The antibody in this post covers a patch of strands and loops, edged by a short helix, on the Rieske iron-sulfur subunit of the cytochrome bc1 complex. The surface mixes charged side chains with exposed backbone. Every structure and outcome here is computed, and none has been confirmed by experiment.

Target: METVPTGSPTARRRTVLRGAALASVAGTGLAACSTDGDGGKTPATPTAPVDLGAETEVPKGGAKLYRDANVVVSRSEDGALKAFSTICTHAGCALNKLSGTTLTCPCHGSEFDARTGKVLQAPATEPLHTLSVEAKDGRIVAGPKA

Starting antibody Fv: VH: EVQLQESGPSLVKPSQTLSLTCSVTGDSITSNMWSWIRKFPGNKLEYMGYIFGSGRTYYHPSLKSRISITRDTSKNQHYLQLSSVTTEDTATYYCANWDLDYWGEGTLVTVSA VL: DIVLTQSPATLSVTPGDSVSLSCRASQSVEDNLHWYQQKSHESPRLLIKYASERASGIPSRFSGSGSGTDFTLSINSVETEDFGMYFCQQDYTKPYTFGGGTKLEIK

Numbering runs sequentially along each chain rather than following an antibody scheme. Each mutant is built from and compared with the baseline, the best design so far.

## Mutant 1: Two VL loops

Q: What do VL Asn32 to Ser and VL Thr93 to Leu do?

A: Predicted binding is greatly reduced. VL Asn32 hydrogen-bonds to target Arg67 and the Leu98 backbone, while VL Thr93 only grazes target Ser99. Serine may be too short to bridge both partners, but the mutant cannot be placed reliably.

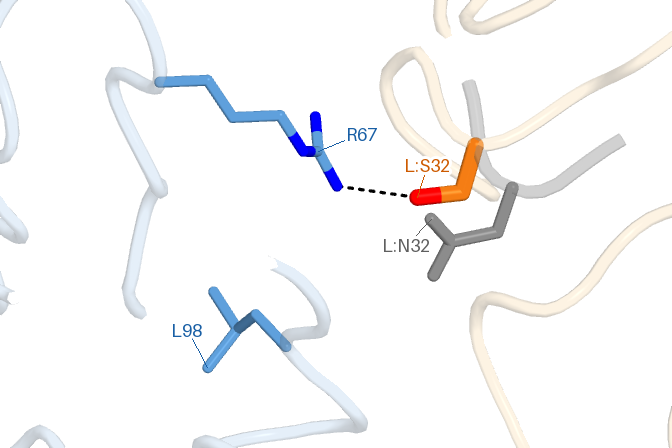
VL Asn32 (gray) to Ser (orange), with target Arg67 and Leu98 (blue). These views use one predicted model apiece and draw its polar contacts as dashes; some don't hold up in repeat predictions, and the text doesn't count them.

## Mutant 2: Three large side chains

Q: What about VH Arg56 to Tyr, VH Trp98 to Tyr and VL Tyr50 to Gln?

A: The set is expected to reduce affinity sharply. VH Arg56 forms a salt bridge with target Glu111, VH Trp98 rests against target Lys97, Thr104 and Pro106, and VL Tyr50 lies along target Arg67. The new contacts are uncertain, and no single mutation can be blamed.

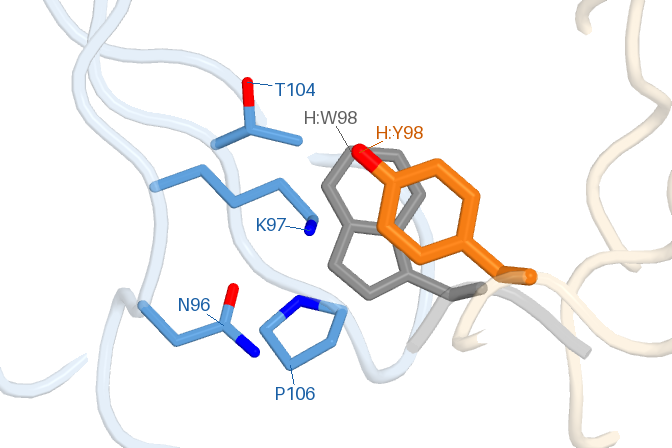
VH Trp98 to Tyr, with target Asn96, Lys97, Thr104 and Pro106.

## Mutant 3: CDR-H2 and CDR-H3

Q: How do VH Phe52 to Trp, Arg56 to Thr and Asp101 to Gln fare?

A: Predicted binding falls steeply, leaving no dependable pose. VH Phe52 sits against target Gly109, where a larger ring might crowd the backbone, and threonine cannot keep arginine's salt bridge. VH Asp101 has no stable contact to lose.

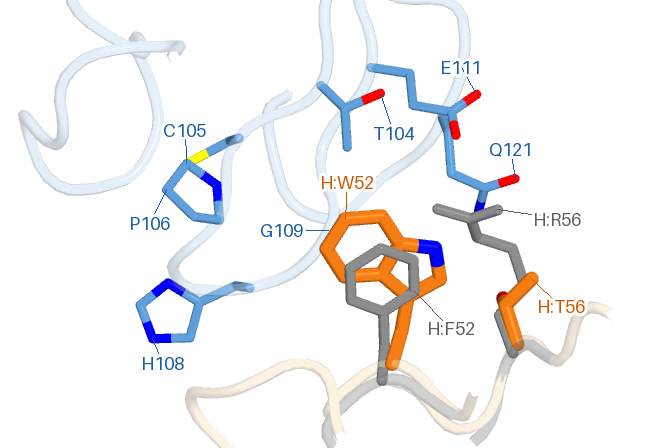
VH Phe52 to Trp and Arg56 to Thr, overlaid on the baseline pose near target Gly109, Glu111 and Gln121.

## Mutant 4: Moving an aromatic ring

Q: What follows VH Arg56 to Asn, Trp98 to Gly and Asp99 to Phe?

A: A large loss of affinity is expected. VH Trp98 and Asp99 both hydrogen-bond to target Asn96, and neither replacement has a side chain that can. The pose is unresolved, as is each mutation's share.

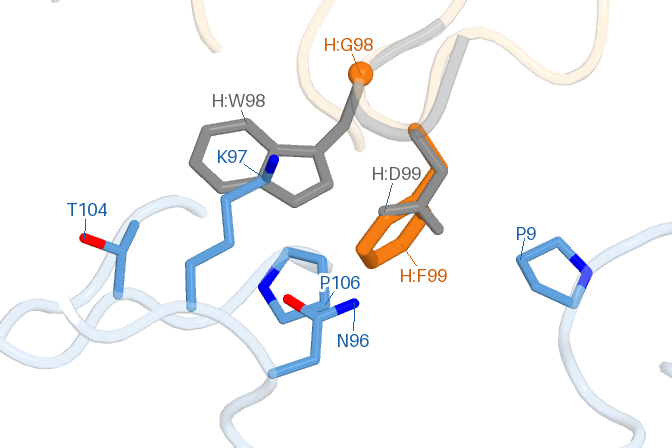
VH Trp98 to Gly and Asp99 to Phe, overlaid on the baseline pose near target Asn96, Lys97 and Pro106.

## Mutant 5: Acid and amide

Q: Do VH Asp99 to Asn and VL Asn32 to Asp matter?

A: Yes, predicted binding is reduced. Shapes are preserved, but aspartate cannot donate a hydrogen bond, which may cost VL position 32 its link to the target Leu98 backbone. No trustworthy pose confirms this.

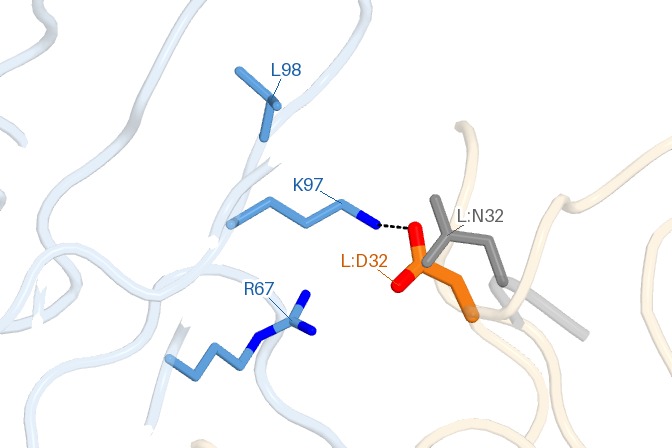
VL Asn32 to Asp, with target Arg67, Lys97 and Leu98.

## Mutant 6: The end of CDR-H3

Q: What comes of VH Asp101 to Asn and Tyr102 to Met?

A: Predicted binding is essentially unchanged, though the pose shifts. Only a faint touch between VH Tyr102 and target Ser8 disappears, and neither new residue makes a lasting contact.

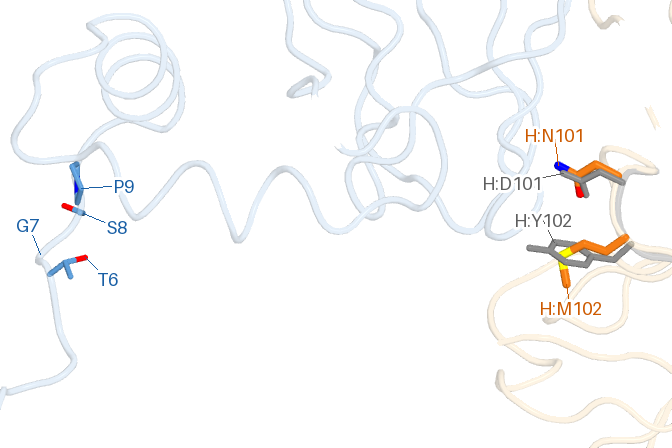
VH Asp101 to Asn and Tyr102 to Met, with target Thr6 through Pro9.

## Mutant 7: Redistributing VH charges

Q: And VH Arg56 to Trp, Asp99 to Leu and Tyr102 to Arg?

A: Expected affinity drops heavily. Hydrophobic side chains replace the polar partners of target Glu111 and Asn96, a plausible cost, although the model settles on no clear arrangement.

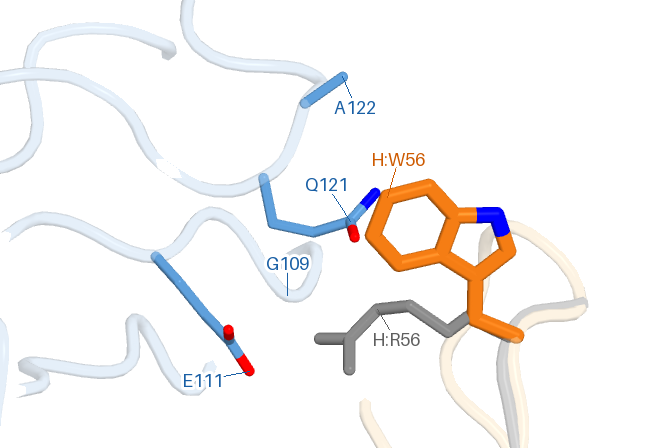
VH Arg56 to Trp, overlaid on the baseline pose near target Gly109, Glu111 and Gln121.

## Mutant 8: VH position 56 alone

Q: What does VH Arg56 to Asn do by itself?

A: It greatly reduces predicted binding. Arginine reaches target Glu111, Gln121 and the Gly109 backbone at once. The mutant's placement is uncertain, but short, neutral asparagine probably cannot supply the contacts this baseline relies on.

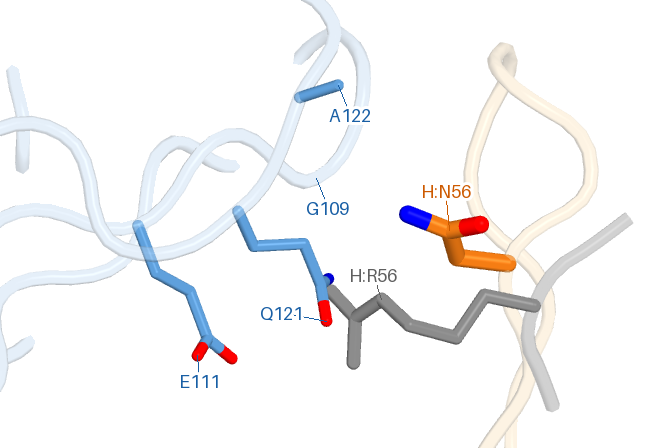
VH Arg56 to Asn, with target Gly109, Glu111, Gln121 and Ala122.

## Mutant 9: An acid in CDR-H1

Q: How about VH Asn32 to Glu and Asp101 to Gln?

A: The pair is expected to reduce affinity. VH Asn32 only brushes target Pro106 and Cys107, and VH Asp101 has no regular partner. Without a reliable new pose, these contacts do not explain the loss.

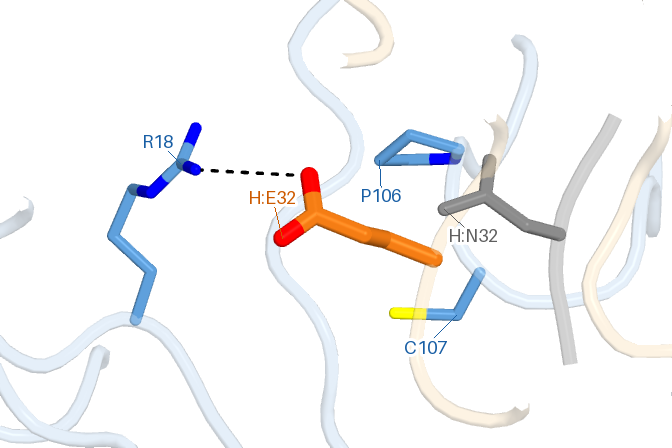
VH Asn32 to Glu, with target Arg18, Pro106 and Cys107.

## Mutant 10: A base in CDR-H1

Q: What happens with VH Asn32 to Arg?

A: Predicted binding is greatly improved, and this becomes the baseline. Arginine lies against target Cys107, which asparagine hardly reached. Its length may help, but the antibody also adopts a different pose, so the gain may extend beyond this contact.

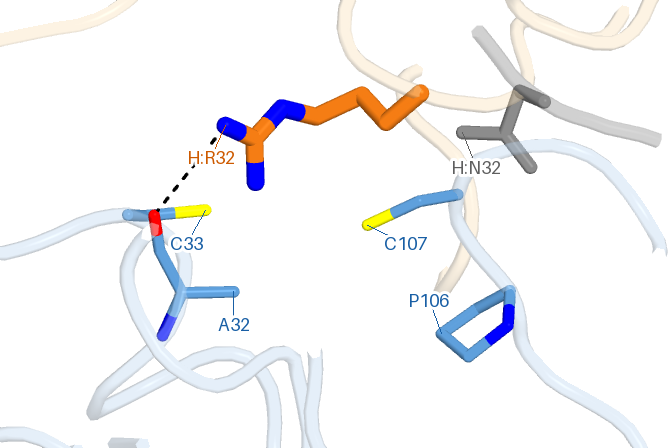
VH Asn32 to Arg, with target Ala32, Cys33, Pro106 and Cys107.

## Mutant 11: Reversing a charge

Q: What do VH Arg32 to Glu and Asp99 to Met bring?

A: Much weaker binding is predicted, with no clear pose. VH Asp99 has no persistent contact in this baseline, so suspicion falls on removing the arginine beside target Cys107, though that change is not isolated.

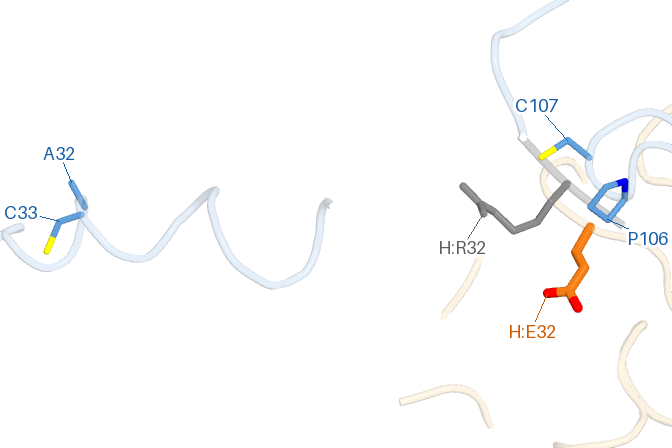
VH Arg32 to Glu, with target Ala32, Cys33, Pro106 and Cys107.

## Mutant 12: A charge on each chain

Q: How do VH Ser31 to Arg and VL Thr93 to Asp compare?

A: They are expected to enhance affinity, and both enter the baseline. VH Arg31 merely skims target Cys93, Cys107 and His108, and VL Asp93 holds no contact. The benefit may be indirect: the pose shifts, and VL Glu30 gains a hydrogen bond to the target Gly100 backbone.

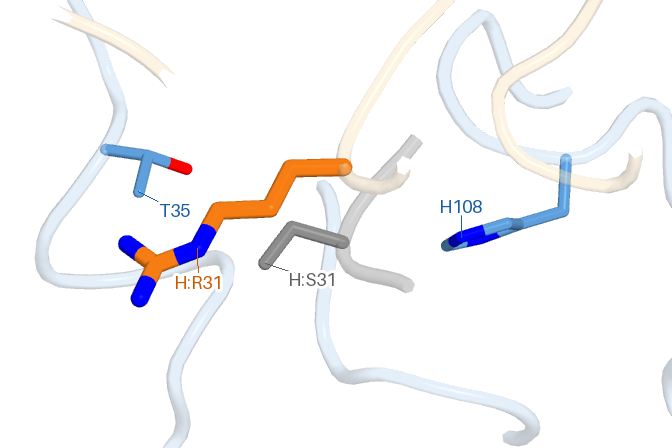
VH Ser31 to Arg, with target Thr35 and His108.

## Mutant 13: VH position 101 alone

Q: What is the effect of VH Asp101 to Asn?

A: Predicted binding stays about level, so the baseline stands. Asparagine just brushes target Gly37, and losing this peripheral charge seems to matter little.

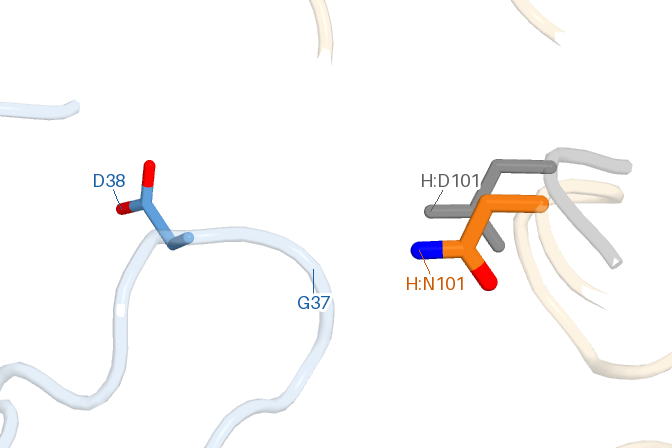
VH Asp101 to Asn, with target Gly37 and Asp38.

## Mutant 14: Rearranging arginines

Q: What about VH Arg32 to Glu, Arg56 to Ile and Tyr58 to Arg?

A: Predicted binding is sharply reduced. VH Glu32 only grazes target Pro106 and Cys107, and isoleucine gives up VH Arg56's hydrogen bonds to the target Gly109 and Ala122 backbone. As the pose shifts, VL Glu30 loses its bond too. A new hydrogen bond from VH Arg58 to target Gln121 apparently cannot compensate.

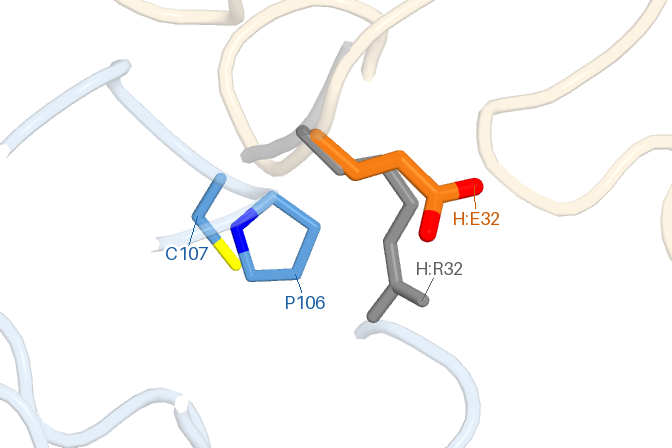
VH Arg32 to Glu near target Pro106 and Cys107, with the baseline antibody overlaid on the new pose.

## Mutant 15: Trimming side chains

Q: Where do VH Arg31 to Ser, VH Trp98 to Thr and VL Pro95 to Val lead?

A: Predicted binding is improved, and all three are kept. Threonine gives up tryptophan's packing against target Asn96 and Pro106, VH position 31 stays marginal, and VL position 95 stays out of steady contact. In the shifted pose, VH Asp99 hydrogen-bonds to target Asn96 and the VL Asp93 backbone to target Lys97, although VL Glu53 nears the like-charged target Asp68. Less bulk may let the loops settle, but no single mutation earns the credit.

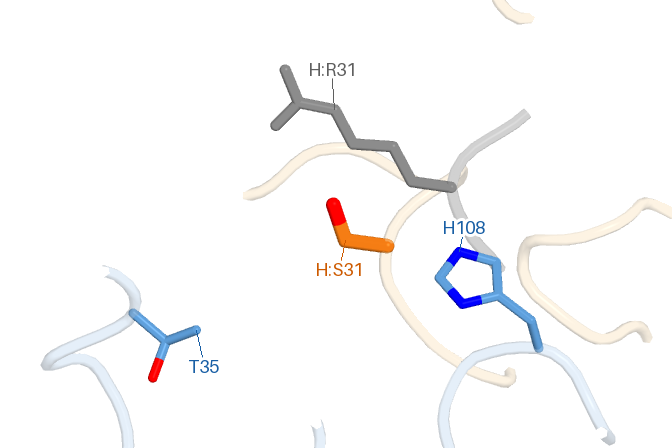
VH Arg31 to Ser, with target Thr35 and His108.

## Mutant 16: One smaller, one larger

Q: What results from VH Arg56 to Gly and VL Tyr50 to Trp?

A: Expected affinity is about the same, and neither is kept. Glycine loses arginine's contacts, while tryptophan trades tyrosine's hydrogen bonds to target Asn96 for added packing against target Lys97. The larger ring may offset the loss, or this baseline may depend less on VH Arg56.

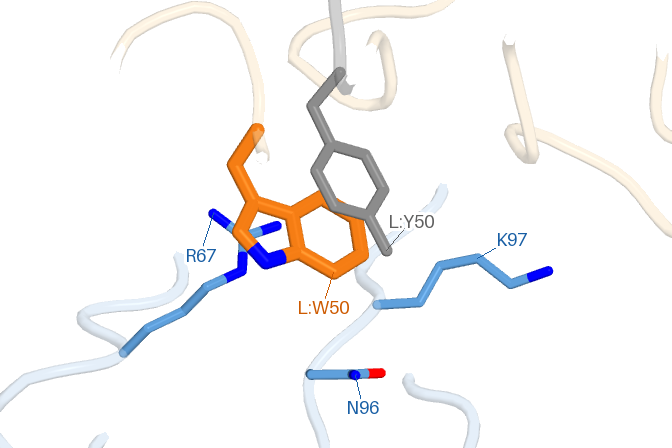
VL Tyr50 to Trp, with target Arg67, Asn96 and Lys97.

## What this target wants

The best design is mutant 15, with predicted binding greatly improved over the start and a confidently modelled interface. It carries VH Asn32 to Arg, VH Trp98 to Thr, VL Thr93 to Asp and VL Pro95 to Val.

Final sequence: VH: EVQLQESGPSLVKPSQTLSLTCSVTGDSITSRMWSWIRKFPGNKLEYMGYIFGSGRTYYHPSLKSRISITRDTSKNQHYLQLSSVTTEDTATYYCANTDLDYWGEGTLVTVSA VL: DIVLTQSPATLSVTPGDSVSLSCRASQSVEDNLHWYQQKSHESPRLLIKYASERASGIPSRFSGSGSGTDFTLSINSVETEDFGMYFCQQDYDKVYTFGGGTKLEIK

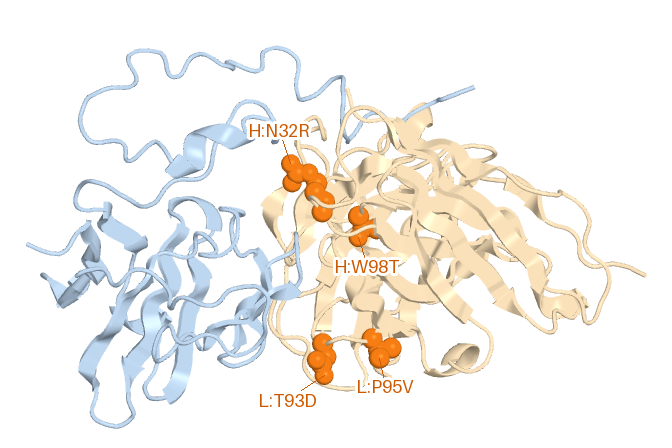
The final complex, with the target pale blue, the antibody pale orange and side chains that differ from the start as orange spheres.

The predictions favor a VH that grips target Pro106 through Gly109 with packing and hydrogen bonds to the backbone. Arginine at VH position 32 is the only gain traced to one mutation. Beside it, the design keeps aromatic VH Phe52 and long, hydrogen-donating VH Arg56, whose removal is tolerated only in a later baseline, as glycine alongside VL Trp50.

Along target Asn96 through Gly100, they favor hydrogen-bonding partners: VH Asp99 and VL Glu30, Asn32 and Tyr50. Salt bridges join VL Asp31 to target Arg67 and VL Lys94 to target Glu111. VH position 98 need not be aromatic, and asparagine at VH position 101 changes little.

The predictions argue against asparagine at VH position 56. Glutamate at VH position 32 and replacements of VH Asp99 or VL Asn32 also look best avoided, though that evidence comes only from combined mutations.